The binder covers a mostly helical surface of a DUF1476 domain-containing protein from Rhizobium. Along the target's long N-terminal helix, aromatic and methionine side chains form a nonpolar strip bordered by charged residues, and a glycine-rich loop lies near one end. All structures and outcomes described here come from computational assessment of the interface, and none has been measured in the laboratory.

Target sequence: MADFRDRKKAMEDQYFQDAERTLKLKSRHDRLLAKWIAGLIGRDDVAGYADEITDARFKGGGDAGVLSKALADLQAAGHSISEQDVAAKMREFMVEAAEQL

Starting binder, 79 residues: SDSEAFERYERLAARLVLEGFRLAEEAMNRGDSERGERILAEVQKVIDARRAAAERGDEESLAAFLQALLRLRRELRQR

The two are predicted to dock like this:
């Protein structure tokens, strides 16, 4: 019983630490993505745009909200970029974010 | 899409993993150690698969994550 509770506690801790790591990855990802998009759409206030991307994450149910905002902003600025192309860039930035942790 | 899949599986995992920890401890507390250990083993597999999916995000890792979730859910539904 004590051995079981120790193993359970260790697994709980790992699960929550992994969840925290995922949040850190998403935060770094959003900053990288925002920098890339800001350059393409001519936003000088990169930090402010990053906040908008993060807000889209909270308002839009995670990655889906970010993807929707990114696509809309790029298309509004006149870029012919597909949803698939934006998703691919997001995957690239997720890899880059992971390398920086 | 892959980005939407991980979020869906993560939400399911949050529910199933926490319920799994609770039910595994309850089973151990009532002397059903075989069931308690089975549940904890399936929870471990979900945690491992989630970690891989969060890092890789590819079709293979996401499929493994879903399969681990379905196995855990099935275990939790047994008596």
């Amino acid at each position: 019983m004590a051995d079981f509770r120790d193993r359970k506690k260790a697994m709980e801790d790992q699960y929550f630490q992994d969840a925290e790591r995922t949040l850190k990855l998403k935060s770094r990802h959003d900053r990288l993505l925002a920098k890339w998009i800001a350059g393409l759409i001519g936003r000088d206030d990169v930090a402010g745009y990053a906040d908008e991307i993060t807000d889209a994450r909270f308002k839009g149910g995670g990655d889906a909200g970010v993807l929707s905002k990114a696509l809309a902003d790029l298309q509004a600025a006149g870029h012919s970029i597909s949803e698939q192309d934006v998703a691919a860039k997001m995957r690239e930035f997720m890899v880059e974010a992971a390398e920086q942790l | 899409s892959d980005s939407e899949a991980f979020e869906r599986y993560e939400r399911l995992a949050a529910r199933l993993v926490l319920e799994g920890f609770r039910l595994a401890e309850e089973a151990m507390n009532r002397g059903d150690s075989e069931r308690g250990e089975r549940i904890l083993a399936e929870v471990q597999k979900v945690i491992d698969a989630r970690r891989a999916a969060a890092e890789r995000g590819d079709e293979e890792s996401l499929a493994a994550f879903l399969q681990a979730l379905l196995r855990l859910r099935r275990e939790l539904r047994q008596r």

The binder meets the target with its first two helices. Its F21 rests against target K8, M11 and E12, while its L40 and I47 follow the strip from target F4 to Y15. Alongside, binder E25 forms salt bridges with target R5 and K8, binder E37 with target R7, and binder R51 with target D18. Each round makes replacements in the template, the best design so far, and is judged against it.

Round 1 tries S3T+A14F+A24E+R51M, which scores far below the template. In the template, binder S3 touches target D63, A14 has a backbone hydrogen bond to target Y15, A24 lies against target F4, and R51 pairs with target D18. The variant cannot be placed reliably, so its contacts are unknown. A charge beside F4, crowding near Y15 or the missing salt bridge could each contribute, but none is isolated here.

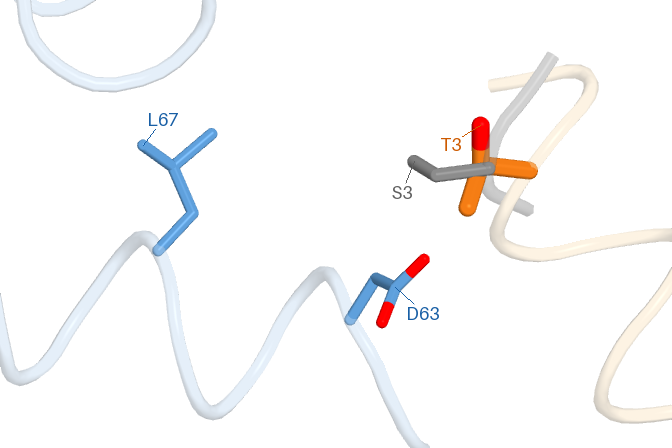
S3T is shown near target D63 and L67, with the old side chain gray, the new one orange and target residues blue. In every panel, a dashed line is a polar contact in that particular model; the text follows the consensus of the predictions, so the two can differ.

Round 2 makes A13L, and the modelled interface deteriorates. The alanine, on binder helix 1, only grazes target Y15, whereas leucine rests against the ring. Binder S3 and E4 gain contacts with the target loop, but binder R50 loses its contact with Y15. The larger side chain may disturb the fit around this tyrosine.

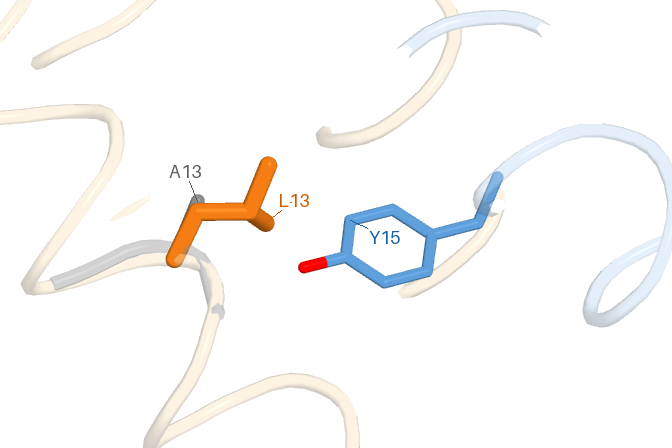
A13L is shown beside target Y15, with the old binder laid onto the new pose.

In round 3, F21H+E25I+E37Q+I47T scores far below the template. No dependable model of the complex emerges, leaving only the old contacts as a guide. Binder F21 and I47, which both cover target M11, become more polar, while binder E25 and E37 lose the charges that pair with target R5, K8 and R7. Weakening the nonpolar core and its charged border together is a plausible cause.

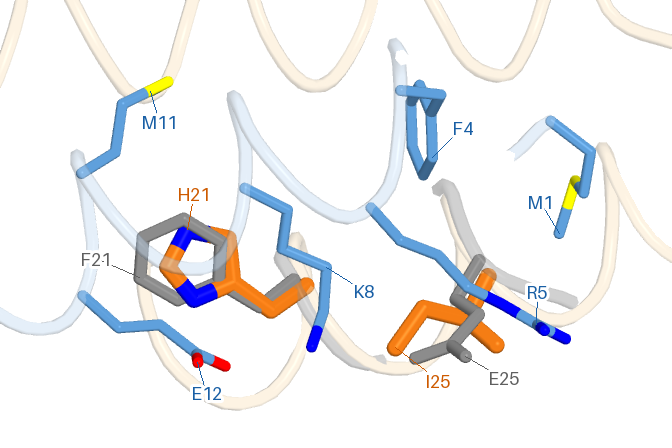
F21H+E25I is overlaid on the earlier design's pose, near target F4, R5, K8, M11 and E12.

With F6L in round 4, the modelled interface deteriorates. Binder F6 sits early in helix 1 and just reaches target T22; leucine keeps no consistent contact with the target, although binder R50 now touches target D18. So marginal a lost contact does not readily explain the result.

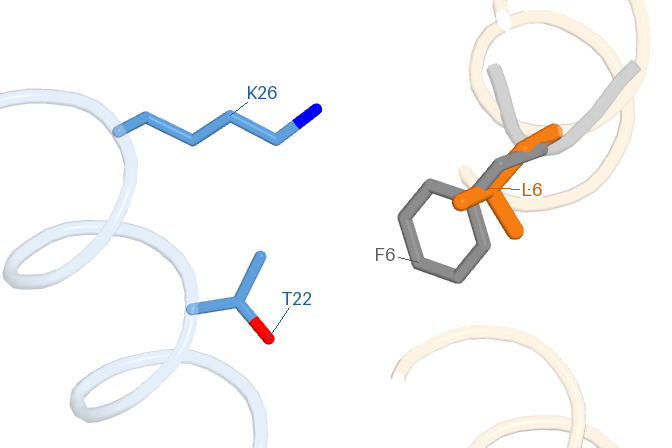
F6L is shown with target T22 and K26.

Round 5 introduces E37K and scores level with the template. The charge reversal on binder helix 2 removes the salt bridge to target R7, and lysine finds no lasting partner. Binder R51 meanwhile settles against target D18. The lost bridge seems to contribute little, as is common for ion pairs exposed to water.

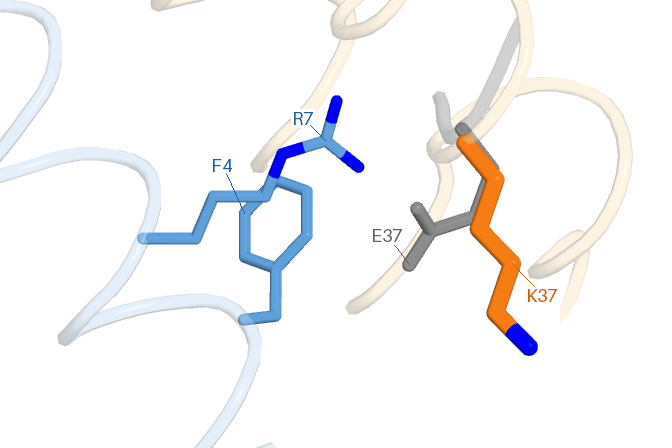
E37K is shown beside target F4 and R7.

Round 6 tests E37N at the same position, and the modelled interface is essentially unchanged in quality. Asparagine also gives up the bridge to target R7 and only brushes target F4, which binder E25 now contacts. With both a positive and a neutral residue tolerated, the negative charge appears dispensable. Neither offers an advantage, so E37 stays.

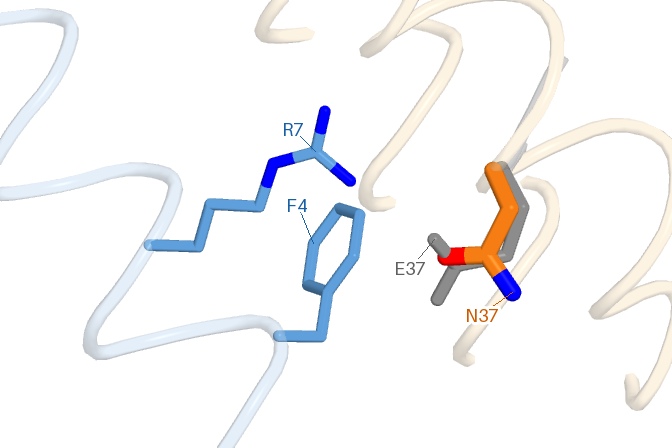
E37N is shown with target F4 and R7.

Round 7 combines E4D+E7S+A24E+R50F, and the modelled interface deteriorates sharply. In the template, binder E4 and E7 touch target A64 and G62, A24 meets target F4, and R50 lies against target Y15 while hydrogen bonding to target T22. The variant's placement is too uncertain to give new contacts, but a phenylalanine side chain cannot make that hydrogen bond. A24E also appears in round 1, which makes it a suspect without proving it responsible.

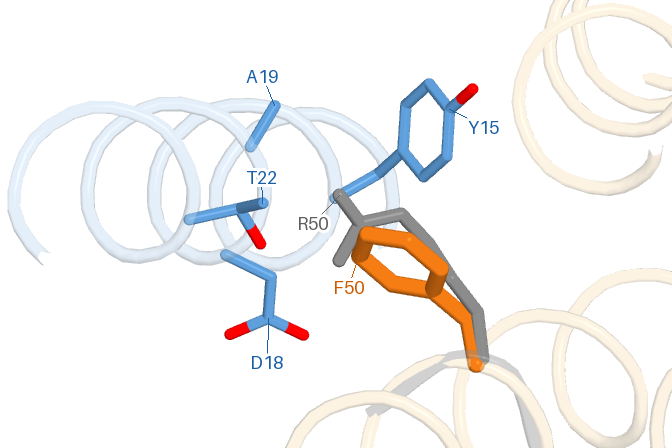
R50F is overlaid on the earlier design's pose, among target Y15, D18, A19 and T22.

N29T, in round 8, scores about the same as the template. At the end of binder helix 1, asparagine skims target M1 and R5, and threonine skims only M1. Exchanging small polar residues at this fringe seems to matter little, and N29 is retained.

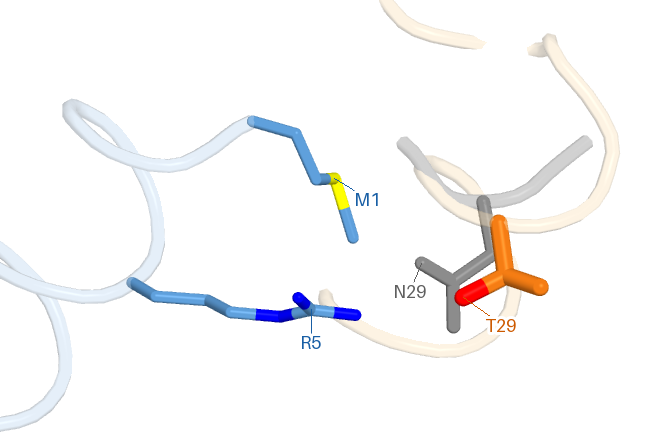
N29T is shown near target M1 and R5.

Round 9 makes E55V, and the modelled interface neither improves nor deteriorates. The glutamate, late in binder helix 2, lightly touches target R21, while valine leans on target A98. This small nonpolar contact apparently brings no net benefit, so the replacement is not kept.

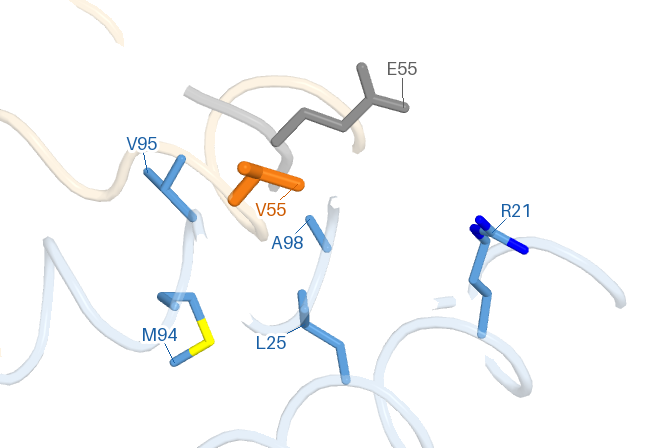
E55V is shown with target R21, L25, M94, V95 and A98.

Round 10 introduces A54F, which scores above the template. Alanine scarcely reaches target T22 and M94, but phenylalanine lies against target T22 and L25, probably filling space that a methyl group leaves open. Elsewhere, binder S3 gains a hydrogen bond to target D63, E7 a salt bridge to target R57, and L18 a contact with target F16, while binder V43 leaves target M11. This variant becomes the template.

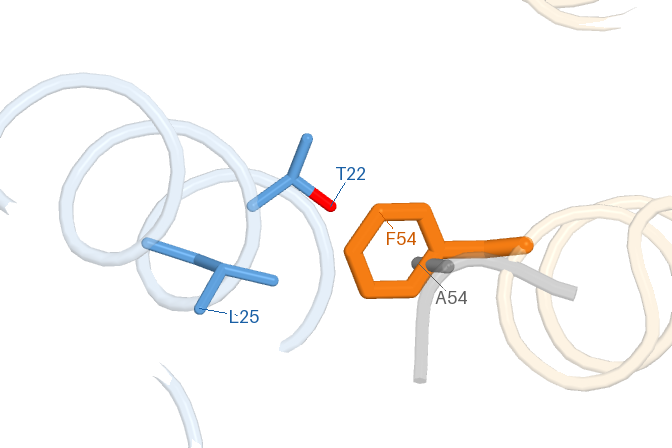
A54F is shown beside target T22 and L25.

In round 11, with V17I+M28E+G36A+L62V, the modelled interface improves. Binder I17 keeps the contact with target Y15, and E28 stays against target F4 but lacks methionine's contact with target M1. Binder A36 rests on F4, which glycine hardly reaches, and alanine is also the better helix former. Position 62, on helix 3, has no regular target contact before or after. Among other shifts, binder Q44 gains a hydrogen bond to target Q14, and binder A14 loses its bond to Y15. The credit cannot be divided, and all four replacements pass into the template.

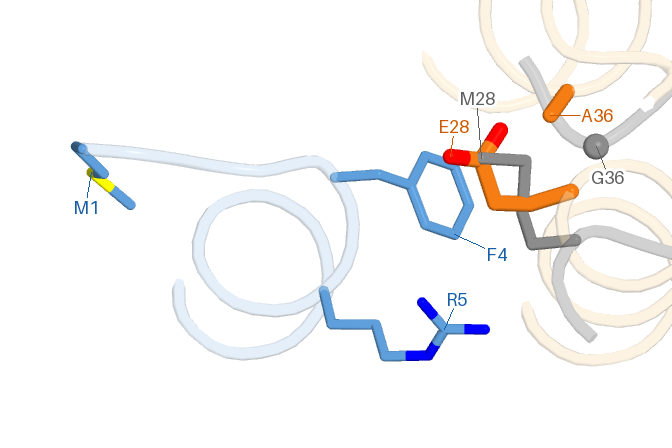
M28E+G36A is shown with target M1, F4 and R5.

Round 12 tries I47V and scores on a par with the template. Isoleucine on binder helix 2 spans target M11, Q14 and Y15; valine, one carbon smaller, keeps Q14 and Y15. Other binder residues still cover M11, which may explain the tolerance. The template retains I47.

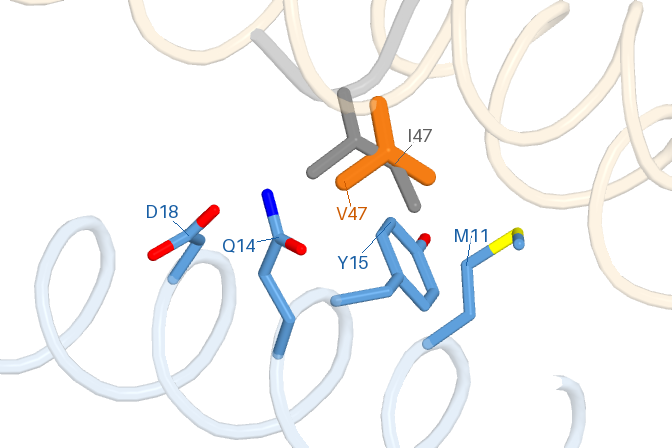
I47V is shown among target M11, Q14, Y15 and D18.

A13F, in round 13, scores below the template. Binder A13 now makes no persistent target contact, and phenylalanine reaches target Y15. However, binder E4 parts from target A64, E7 from target R57, and L18 from target F16. As with leucine in round 2, bulk here seems to gain a local contact at the expense of the wider fit.

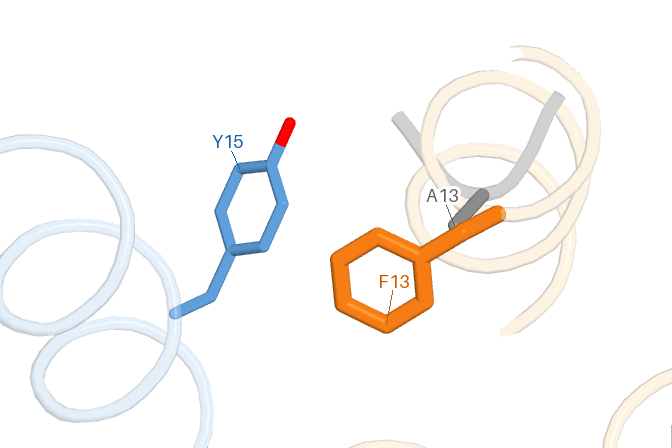
A13F is shown next to target Y15.

Round 14 makes F21Y, and the modelled interface deteriorates. Tyrosine keeps the ring's contacts with target K8, M11 and E12 and adds a hydrogen bond to the E12 backbone. Yet binder E25 and L40 no longer press against K8, although L40 gains target R7, and binder L18 loses target F16. Accommodating the hydroxyl may cost more in neighbouring packing than its hydrogen bond returns.

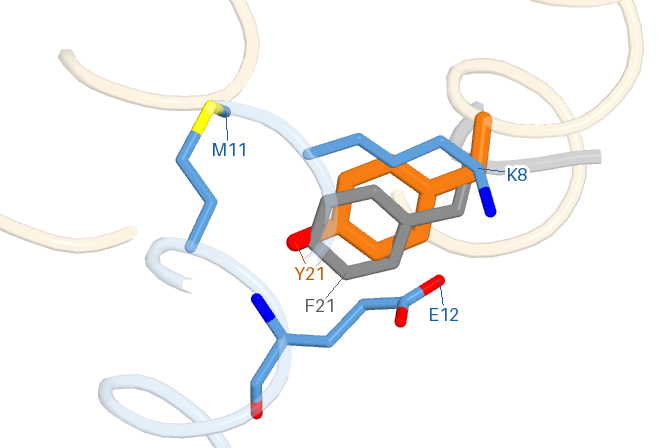
F21Y is shown with target K8, M11 and E12.

Round 15 tests E7D, which scores above the template. By this stage binder E7 forms salt bridges with target K26 and R57, touches target G62 and D63, and hydrogen bonds to the D63 backbone. The shorter aspartate keeps the backbone bond and remains near the like charge of D63, but loses the bridges and packing. Binder V43 also loses contact with target M11. These changes do not explain the gain. D7 is carried forward.

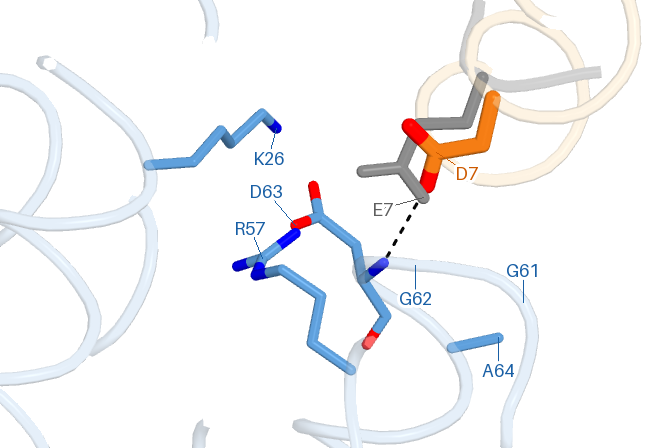
E7D is shown with target K26, R57 and G61 through A64.

With L18F in round 16, the modelled interface holds level. Leucine on binder helix 1 touches target F16, whereas phenylalanine finds no stable contact, so nearby aromatic rings need not stack. Binder R50 regains target Y15, perhaps offsetting the loss. L18 remains in the template.

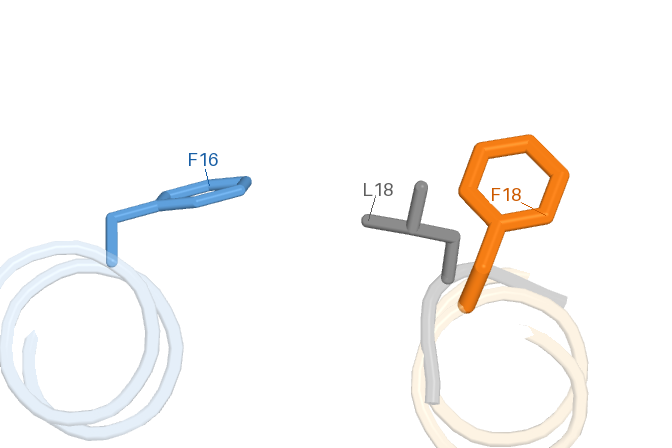
L18F is shown near target F16.

Round 17 introduces A63E and scores about even with the template. Neither alanine nor glutamate at this position on binder helix 3 engages the target, which is consistent with the neutral result. Binder R11 picks up a contact with target G61, but the replacement is not adopted.

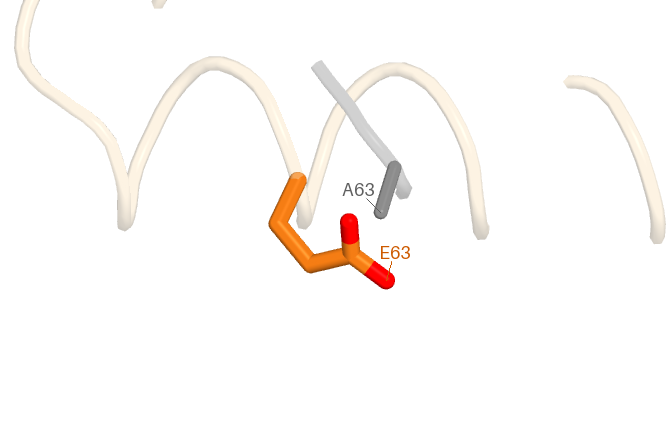
A63E is shown with no target residue close enough to be drawn.

The best design overall is the template from round 15. It carries E7D+V17I+M28E+G36A+A54F+L62V, scores far above the starting binder, and has a confidently predicted interface.

Final sequence: SDSEAFDRYERLAARLILEGFRLAEEAENRGDSERAERILAEVQKVIDARRAAFERGDEESVAAFLQALLRLRRELRQR

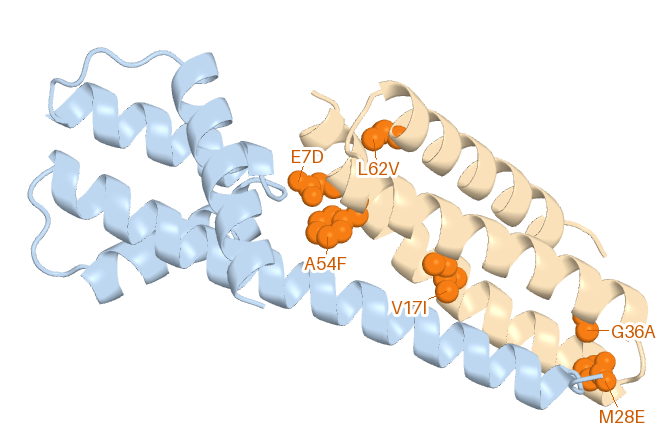
The whole final complex is shown with the target pale blue, the binder pale orange and side chains that differ from the start as orange spheres.

The predictions favor a binder that covers the target's nonpolar strip with closely fitted side chains. Alanines at binder positions 24 and 36 meet target F4, binder F21 and L40 cover target K8 and M11, and branched nonpolar residues at 17 and 47 meet target Y15. A phenylalanine at 54 extends this coverage to target T22, L25 and M94. Polar residues suit the border, where binder E25 pairs with target R5, Q44 and D48 with target Q14, R50 with target T22, and R51 with target D18. At the target loop, binder S3 and D7 hydrogen bond to D63, and aspartate is preferred to glutamate at position 7.

Binder positions 18, 29, 37, 47, 55 and 63 tolerate the replacements tried. The predictions disfavor large side chains at 13, a hydroxyl on the ring at 21, leucine in place of F6, and combinations that put polar or charged groups on the nonpolar strip while removing polar contacts along its border. An added contact is expected to help binding most when the surrounding fit survives it.